Changing an antibody Fv against a Variovorax DUF1508 protein

The target is a DUF1508 domain-containing protein from Variovorax, possibly just one domain of it: MKYVVIPLRGGRWVWELRDAEGVAVCGSTSNFATRDAALQAIHAVRALTQRAKIFDPLGNVLEVGTTERATPNASNSKPS

The starting Fv, numbered sequentially along each chain: VH: EVQLVESGGGLVQPGGSLRLSCAASGYTGDDYNIHWVRQAPGKGLEWVGMILAGEGIIRFNPNFKDRFTISADTSKNTAYLQMNSLRAEDTAVYYCATLDEPLGFFLYWGQGTLVTVSS VL: DIQMTQSPSSLSASVGDRVTITCKSSQSLYIFKFLPDKLAWYQQKPGKAPKLLIYWGDYLQSGVPSRFSGSGSGTDFTLTISSLQPEDFATYYCQQSLRSPRTFGQGTKVEIK

Folding the sequences together gives this model.
Amino acid sequence: MKYVVIPLRGGRWVWELRDAEGVAVCGSTSNFATRDAALQAIHAVRALTQRAKIFDPLGNVLEVGTTERATPNASNSKPS
Amino acid sequence: EVQLVESGGGLVQPGGSLRLSCAASGYTGDDYNIHWVRQAPGKGLEWVGMILAGEGIIRFNPNFKDRFTISADTSKNTAYLQMNSLRAEDTAVYYCATLDEPLGFFLYWGQGTLVTVSS
Amino acid sequence: DIQMTQSPSSLSASVGDRVTITCKSSQSLYIFKFLPDKLAWYQQKPGKAPKLLIYWGDYLQSGVPSRFSGSGSGTDFTLTISSLQPEDFATYYCQQSLRSPRTFGQGTKVEIK
Repeated sequence: MKYVVIPLRGGRWVWELRDAEGVAVCGSTSNFATRDAALQAIHAVRALTQRAKIFDPLGNVLEVGTTERATPNASNSKPS
Repeated sequence: EVQLVESGGGLVQPGGSLRLSCAASGYTGDDYNIHWVRQAPGKGLEWVGMILAGEGIIRFNPNFKDRFTISADTSKNTAYLQMNSLRAEDTAVYYCATLDEPLGFFLYWGQGTLVTVSS
Repeated sequence: DIQMTQSPSSLSASVGDRVTITCKSSQSLYIFKFLPDKLAWYQQKPGKAPKLLIYWGDYLQSGVPSRFSGSGSGTDFTLTISSLQPEDFATYYCQQSLRSPRTFGQGTKVEIK
């Protein structure tokens, strides 16, 4: 998995997350005036996605895979 | 500049096997992508599969998954396409190519190597 | 798989002619608002590997002459050669990178009239 920062016409920037084949999985929903702004947006996504919940269409929380549901916080000796 | 050179093409009989090589040079990164694209005589281009060499991740066009395998030797900067149970319809020029990371399209191609499968 | 259909399959033209080739995809190659369309055009001469001409639908690859241009979006794309030169007689392919497997159009052969 790689994040790619992409320069567009008009000095604008976007980003994509690409799989090992180089196929885009997701990307920015806006464009950015600078490369650094696009990089900061990537950093924000990386910081948030680890903790994001998944919801069903009715608004009920689904767990993020069986590993997160089955993985209690047993090793909290070094919290960030 | 990235340069790619295929080798290992030739004449084989139906049911035979052949291993193609793609020697890469001019890479500046630790992890490089090598894709295989084939072209039957007088026909269009068909994506066969790829390897991300450093991580060893492999992806295939489902049409080839059962008979072909892809590997790499990172110490030689070389990727391989192992073709087994060859059929007449596998007759093609086989190219290796690499994506330009920002573009996501094939920027660098080898010269191609011809595989002929006939009795 | 996303099917890519080119038109015409072949054409004959003279030096100086304006040439237009179309490519239609079975699905939109657009992901979202600002993200580029996942469509490229390649040129291939006999006995040679393909050469990237146009990426993201209408961006010209470095070193490609400005007589080449791309247009269109979504499912319908066009490659235009504004004034055909002797070195432009080749086969042209569109290719999508939206979904695996990457697929190519069947090609359009441009021949001397």

Every structure and outcome here comes from a model's prediction, and none from an experiment.

Would heavy-chain L99H + light-chain Y59R be a gain or a loss for binding to the target?

Prediction: A loss, so the starting design remains the current lead. In CDR-H3, L99 only grazes target E21 and G22, while histidine rests against both and hydrogen-bonds to the E21 backbone. In CDR-L2, Y59 lies against target R9 and hydrogen-bonds to its backbone. Arginine bonds to the target P7 backbone instead and brings a positive charge close to R9, a repulsion that may outweigh the new contacts.

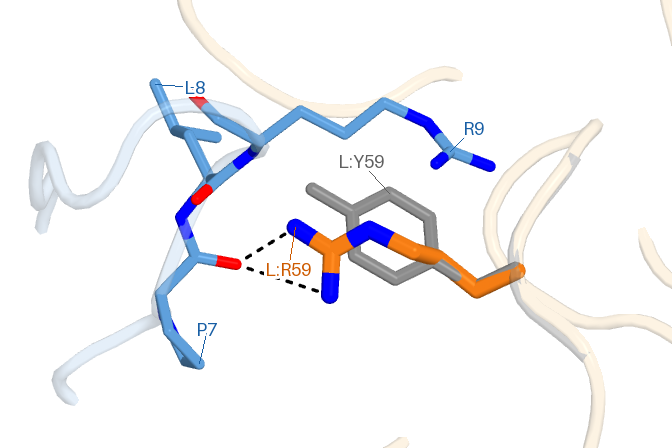
Light-chain Y59R near target P7, L8 and R9, with the old binder overlaid on the new pose, the old side chain gray, the new one orange and target residues blue. Throughout, dashed lines are the polar contacts of just the one model drawn; a bond that most other predictions lack is treated as absent in the text.

Where does the heavy-chain G104A + light-chain F34A candidate land relative to the current lead?

Prediction: Above it, and both changes are carried forward. In CDR-L1, F34 spreads over target loop residues T29, S30 and N31, whereas alanine touches only S30. Nearby, light-chain L35 gains contact with target E16, so removing the ring may let the CDR settle against the strands. Heavy-chain A104 only skims target R18 and G22 but could stiffen CDR-H3. Either change may be responsible.

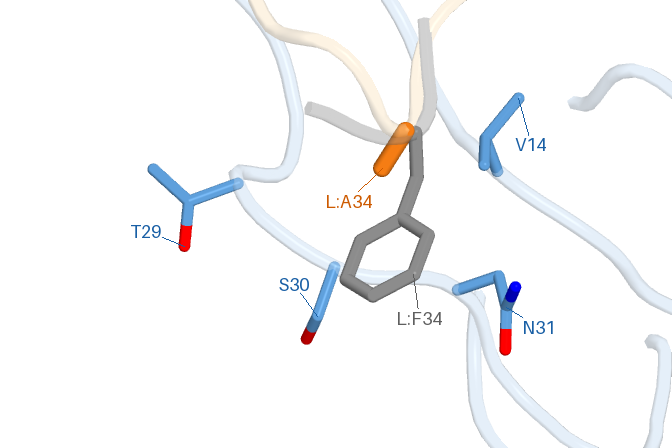
Light-chain F34A with target V14, T29, S30 and N31.

What happens to binding when the binder carries heavy-chain I57L + light-chain P36T + L98I?

Prediction: Binding probably deteriorates sharply, and the lead is unchanged. Heavy-chain position 57 still meets target A20, and light-chain position 98 still brushes V23. Light-chain P36 lightly touches target I6, L8, V14 and E16, of which threonine keeps only L8. Such small contact differences do not explain so large a drop, though proline may be holding CDR-L1 in shape.

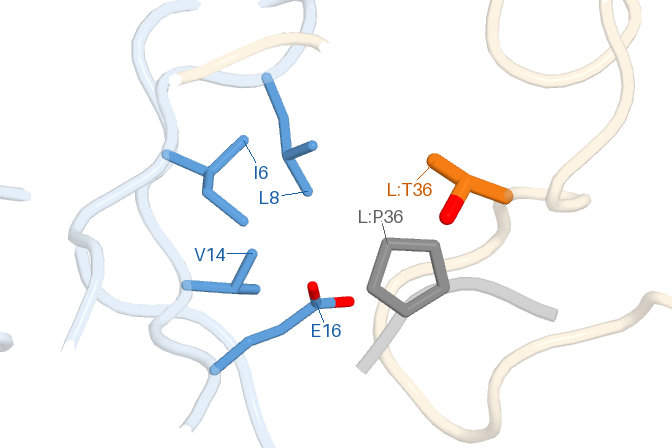
Light-chain P36T with target I6, L8, V14 and E16.

Would heavy-chain R59F + light-chain F32I + Y59F be a gain or a loss for binding?

Prediction: A loss, and none is kept. Heavy-chain F59 in CDR-H2 touches target A20 as well as E21, but removes a positive charge beside that glutamate. Light-chain I32 preserves the contact with target T29. Light-chain F59 lies against target L8 and R9 but lacks tyrosine's hydroxyl, and the hydrogen bond to the R9 backbone disappears. Either loss of polarity could be the cost.

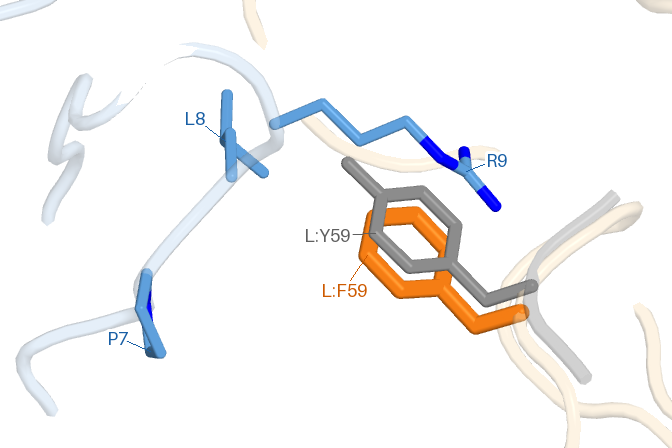
Light-chain Y59F with target P7, L8 and R9.

Where does heavy-chain E101I + light-chain F32L + L35F land relative to the current lead?

Prediction: Below it. Heavy-chain I101 keeps the backbone hydrogen bond to target R18 and reaches V4, but gives up glutamate's salt bridge to K2. Light-chain F35 slides off target V14 toward S28, and L32 has no lasting contact with the target. The missing charge pair and the bulkier ring are both plausible causes.

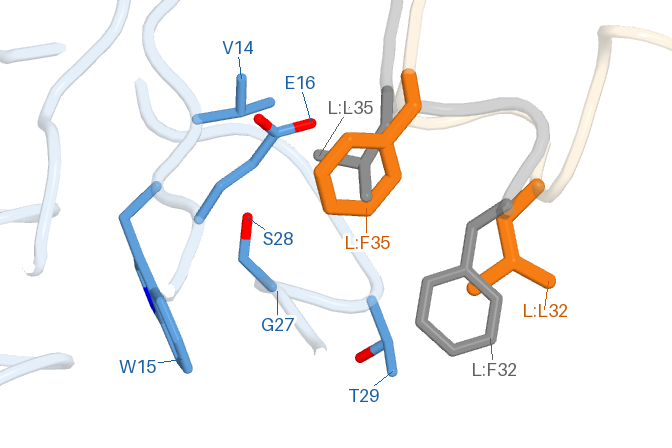
Light-chain L35F and F32L with target V14, W15, E16, G27, S28 and T29.

What happens to binding with heavy-chain P102I alone?

Prediction: Binding probably improves, and this candidate becomes the lead. Proline and isoleucine at this CDR-H3 position both make a backbone hydrogen bond to target R18, and no new contact appears to explain the gain. Releasing the backbone from proline's ring may help the loop fit the target strand.

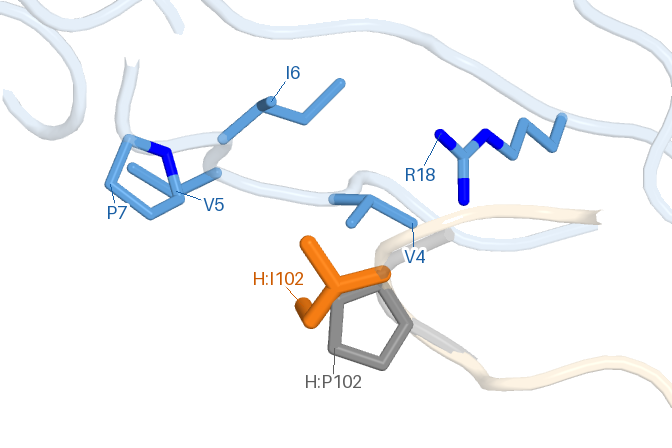
Heavy-chain P102I with target V4, V5, I6, P7 and R18.

Would heavy-chain G54D + light-chain I31L + S97A be a gain or a loss for binding?

Prediction: Neither one, so the lead stands. Heavy-chain position 54 stays clear of the target, and light-chain position 97 only brushes target V23 as either residue. In CDR-L1, leucine at 31 turns a glancing touch on target A24 into firmer packing, without a net benefit.

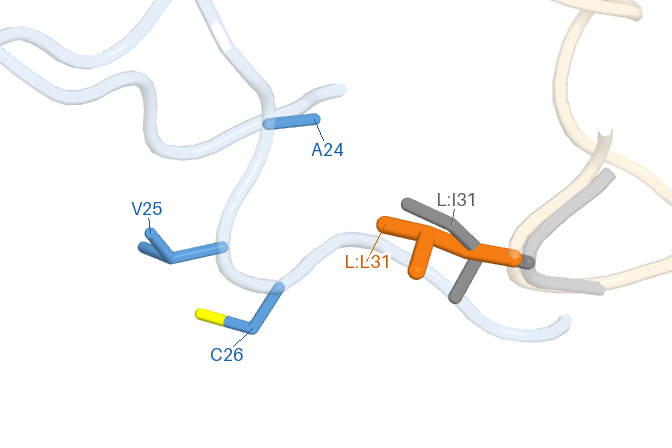
Light-chain I31L with target A24, V25 and C26.

Where does light-chain I31L by itself land relative to the current lead?

Prediction: On par, and it is not adopted. Leucine again sits against target A24. Exchanging one aliphatic shape for another beside so small a side chain apparently buries too little extra surface to matter.

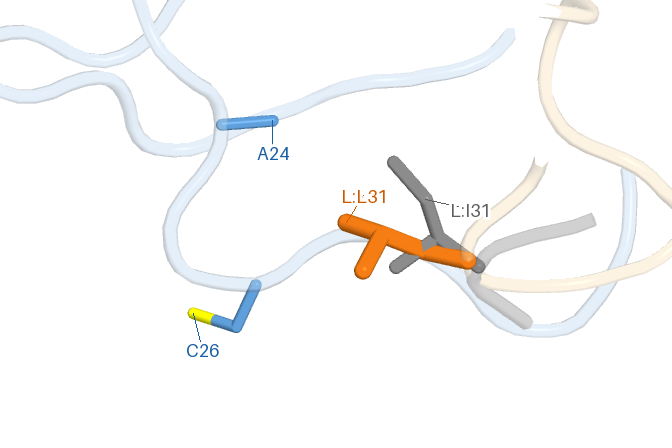
Light-chain I31L with target A24 and C26.

What happens to binding when the binder carries only light-chain F32L?

Prediction: Binding probably stays level, leaving the lead as it is. Leucine rests on target T29 just as phenylalanine does. This spot seems to accept a nonpolar side chain without needing an aromatic ring.

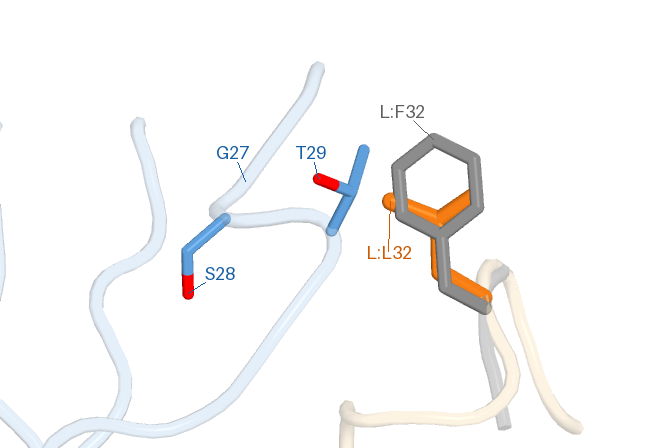
Light-chain F32L with target G27, S28 and T29.

Would light-chain L35R + Y59R be a gain or a loss for binding?

Prediction: A loss. Light-chain R35 keeps leucine's contacts with target V14, E16 and G27, adding a salt bridge to E16 and a hydrogen bond to the S28 backbone. Light-chain R59, however, loses the bond to the target R9 backbone and sets like charges side by side. That repulsion, or the cost of burying a charge at 35, may outweigh the additions.

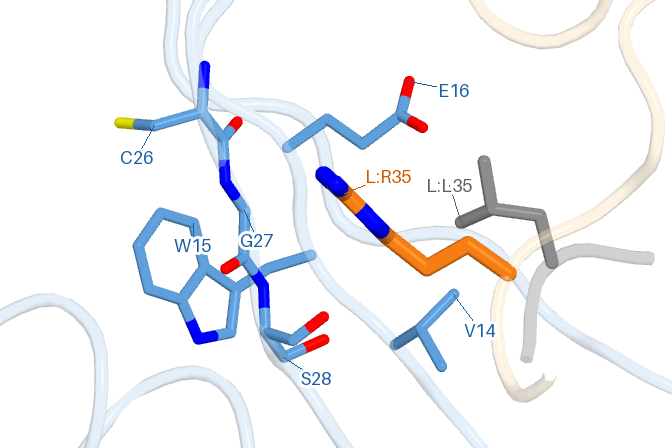
Light-chain L35R with target V14, W15, E16, C26, G27 and S28.

Where does heavy-chain L99I land relative to the current lead?

Prediction: On par, so leucine stays. Both isomers only skim target E21 and G22. Moving a branch point probably matters little for a hydrophobic residue so loosely engaged with the target.

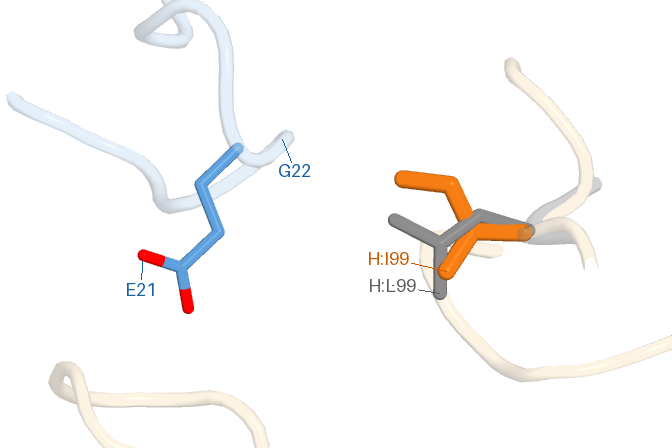
Heavy-chain L99I with target E21 and G22.

What happens to binding with light-chain D58G + Y59L + R99M?

Prediction: Binding probably deteriorates. In CDR-L2, D58 holds target R9 through a salt bridge and a backbone hydrogen bond, and glycine keeps neither. Light-chain L59 still touches R9 but loses tyrosine's hydrogen bond. Position 99 in CDR-L3 remains marginal, near target V23. Dismantling the polar contacts around R9 is the likeliest cause.

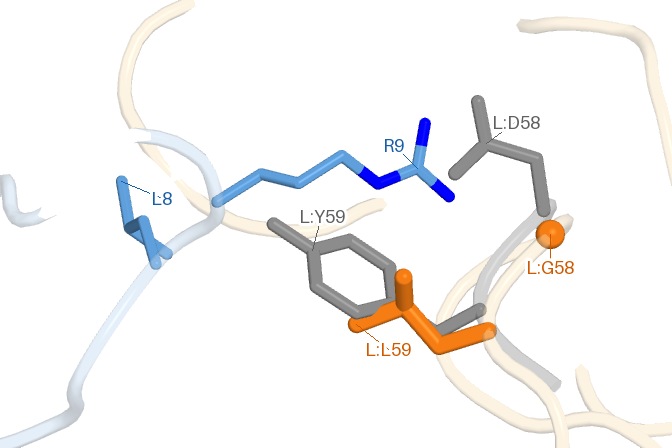
Light-chain Y59L and D58G with target L8 and R9.

Would light-chain F32L + K33P be a gain or a loss for binding?

Prediction: Neither one, and the lead holds. Leucine again maintains the contact with target T29. Light-chain position 33 does not engage the target as lysine or proline, which may be why losing a charge and restricting the backbone there is tolerated.

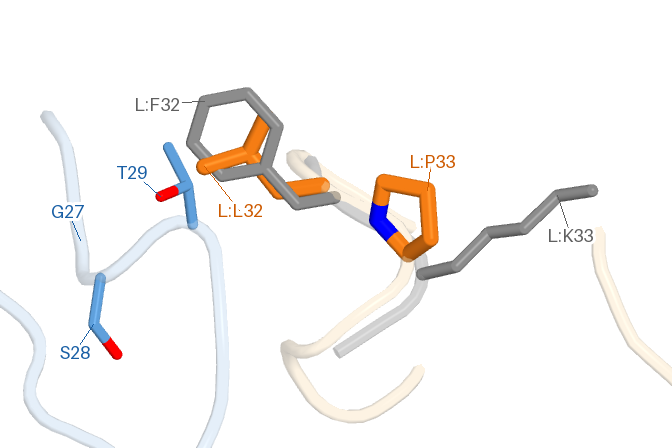
Light-chain F32L and K33P with target G27, S28 and T29.

Where does light-chain L35Y land relative to the current lead?

Prediction: Below it. Tyrosine still touches target V14 and E16 and even hydrogen-bonds to E16, but it leaves G27. Light-chain A34 also loses target S30, and W56 loses L8, although P36 picks up L8. Leucine seems to fit the shallow surface beside the target glycine better than a ring does, and a new hydrogen bond does not compensate.

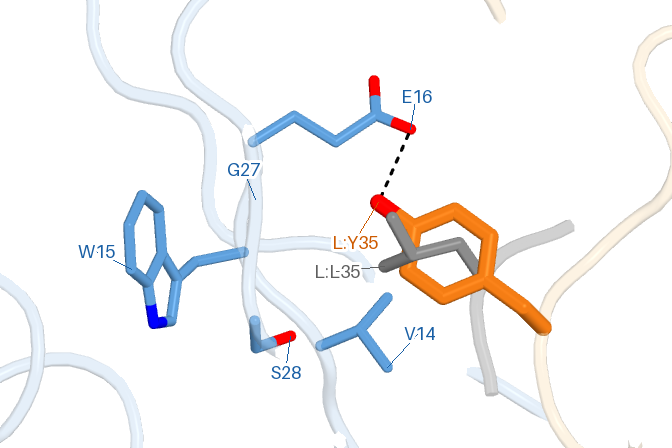
Light-chain L35Y with target V14, W15, E16, G27 and S28.

What happens to binding when the binder carries light-chain I31L + F32L + D37I?

Prediction: Binding probably improves, and all three changes enter the lead. Light-chain L31 now reaches target C26 as well as A24, L32 stays on T29, and A34 gains T29. Light-chain P36 takes over target L8 from W56. Position 37 has no lasting target contact as either residue. Since I31L and F32L are each neutral alone, the gain may come from D37I reshaping CDR-L1 or from the changes acting together.

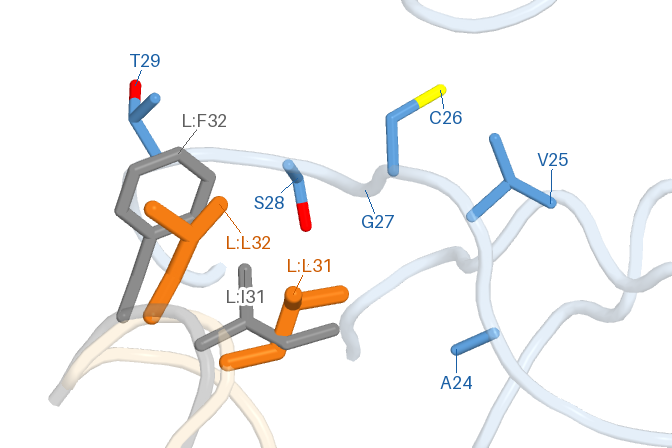
Light-chain F32L and I31L with target A24, V25, C26, G27, S28 and T29.

Would heavy-chain R59E + light-chain L35T be a gain or a loss for binding?

Prediction: A loss, and both are dropped. Heavy-chain E59 still touches target E21 but now confronts it with another negative charge. The shorter light-chain T35 keeps target V14 and E16 but loses G27, and L32 shifts from T29 to G27. Repulsion and poorer filling could each contribute.

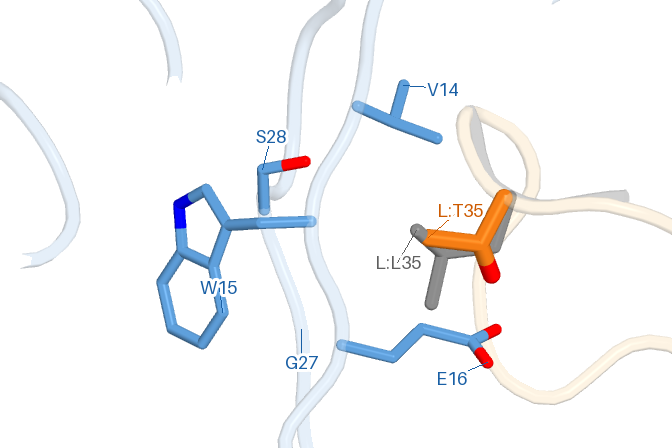
Light-chain L35T with target V14, W15, E16, G27 and S28.

Where does light-chain Y59S + R99L + R102L land relative to the current lead?

Prediction: Below it. In CDR-L3, R102 hydrogen-bonds to the backbone of target E21 and G22, while leucine merely brushes V23, as position 99 does before and after. Light-chain S59 is too short to replace tyrosine against target R9, and D58 loses its backbone bond to R9 too. Weakening both polar anchors probably explains the decline.

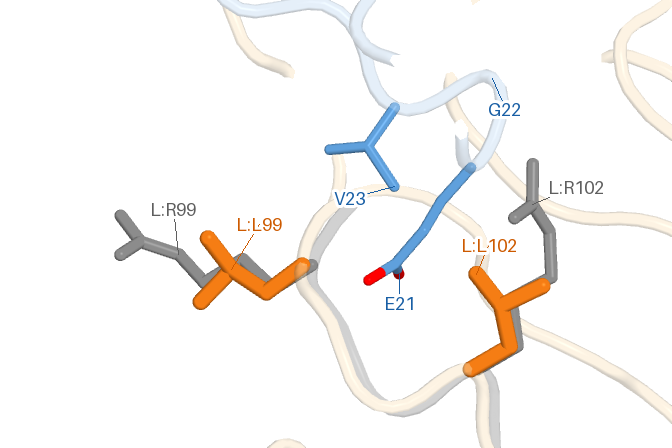
Light-chain R102L and R99L with target E21, G22 and V23.

The best design combines heavy-chain P102I + G104A with light-chain I31L + F32L + F34A + D37I. It is predicted to bind far better than the start, with a confidently modelled interface: VH: EVQLVESGGGLVQPGGSLRLSCAASGYTGDDYNIHWVRQAPGKGLEWVGMILAGEGIIRFNPNFKDRFTISADTSKNTAYLQMNSLRAEDTAVYYCATLDEILAFFLYWGQGTLVTVSS VL: DIQMTQSPSSLSASVGDRVTITCKSSQSLYLLKALPIKLAWYQQKPGKAPKLLIYWGDYLQSGVPSRFSGSGSGTDFTLTISSLQPEDFATYYCQQSLRSPRTFGQGTKVEIK

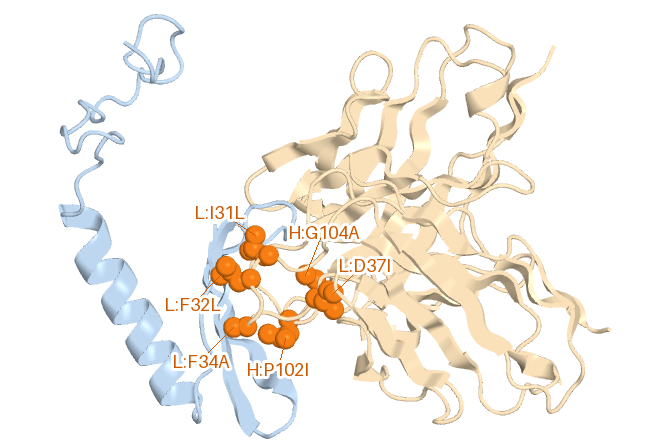
The whole final complex, with the target pale blue, the binder pale orange and side chains that differ from the start as orange spheres.

The predictions favor keeping polar partners for the target's charged residues. Target R9 is held by light-chain D58 and Y59, K2 by heavy-chain E101, and E16 by light-chain K38. The target's A20–G22 loop takes hydrogen bonds from light-chain S100 and R102 and rests against heavy-chain W47, M50, L52, I57 and R59. Candidates that strip these polar contacts, or put like charges beside R9 or E21, fare worse, though always with other changes present.

Elsewhere, the predictions favor moderately sized nonpolar residues: light-chain L35 over target V14, E16 and G27, L31 and L32 along A24, C26 and T29, and a small A34 beside S30. They support isoleucine over proline at heavy-chain 102, where the backbone meets target R18. They argue against tyrosine at light-chain 35 and, less directly, against other replacements there or removing light-chain P36. Extra hydrogen bonds alone do not ensure better predicted binding.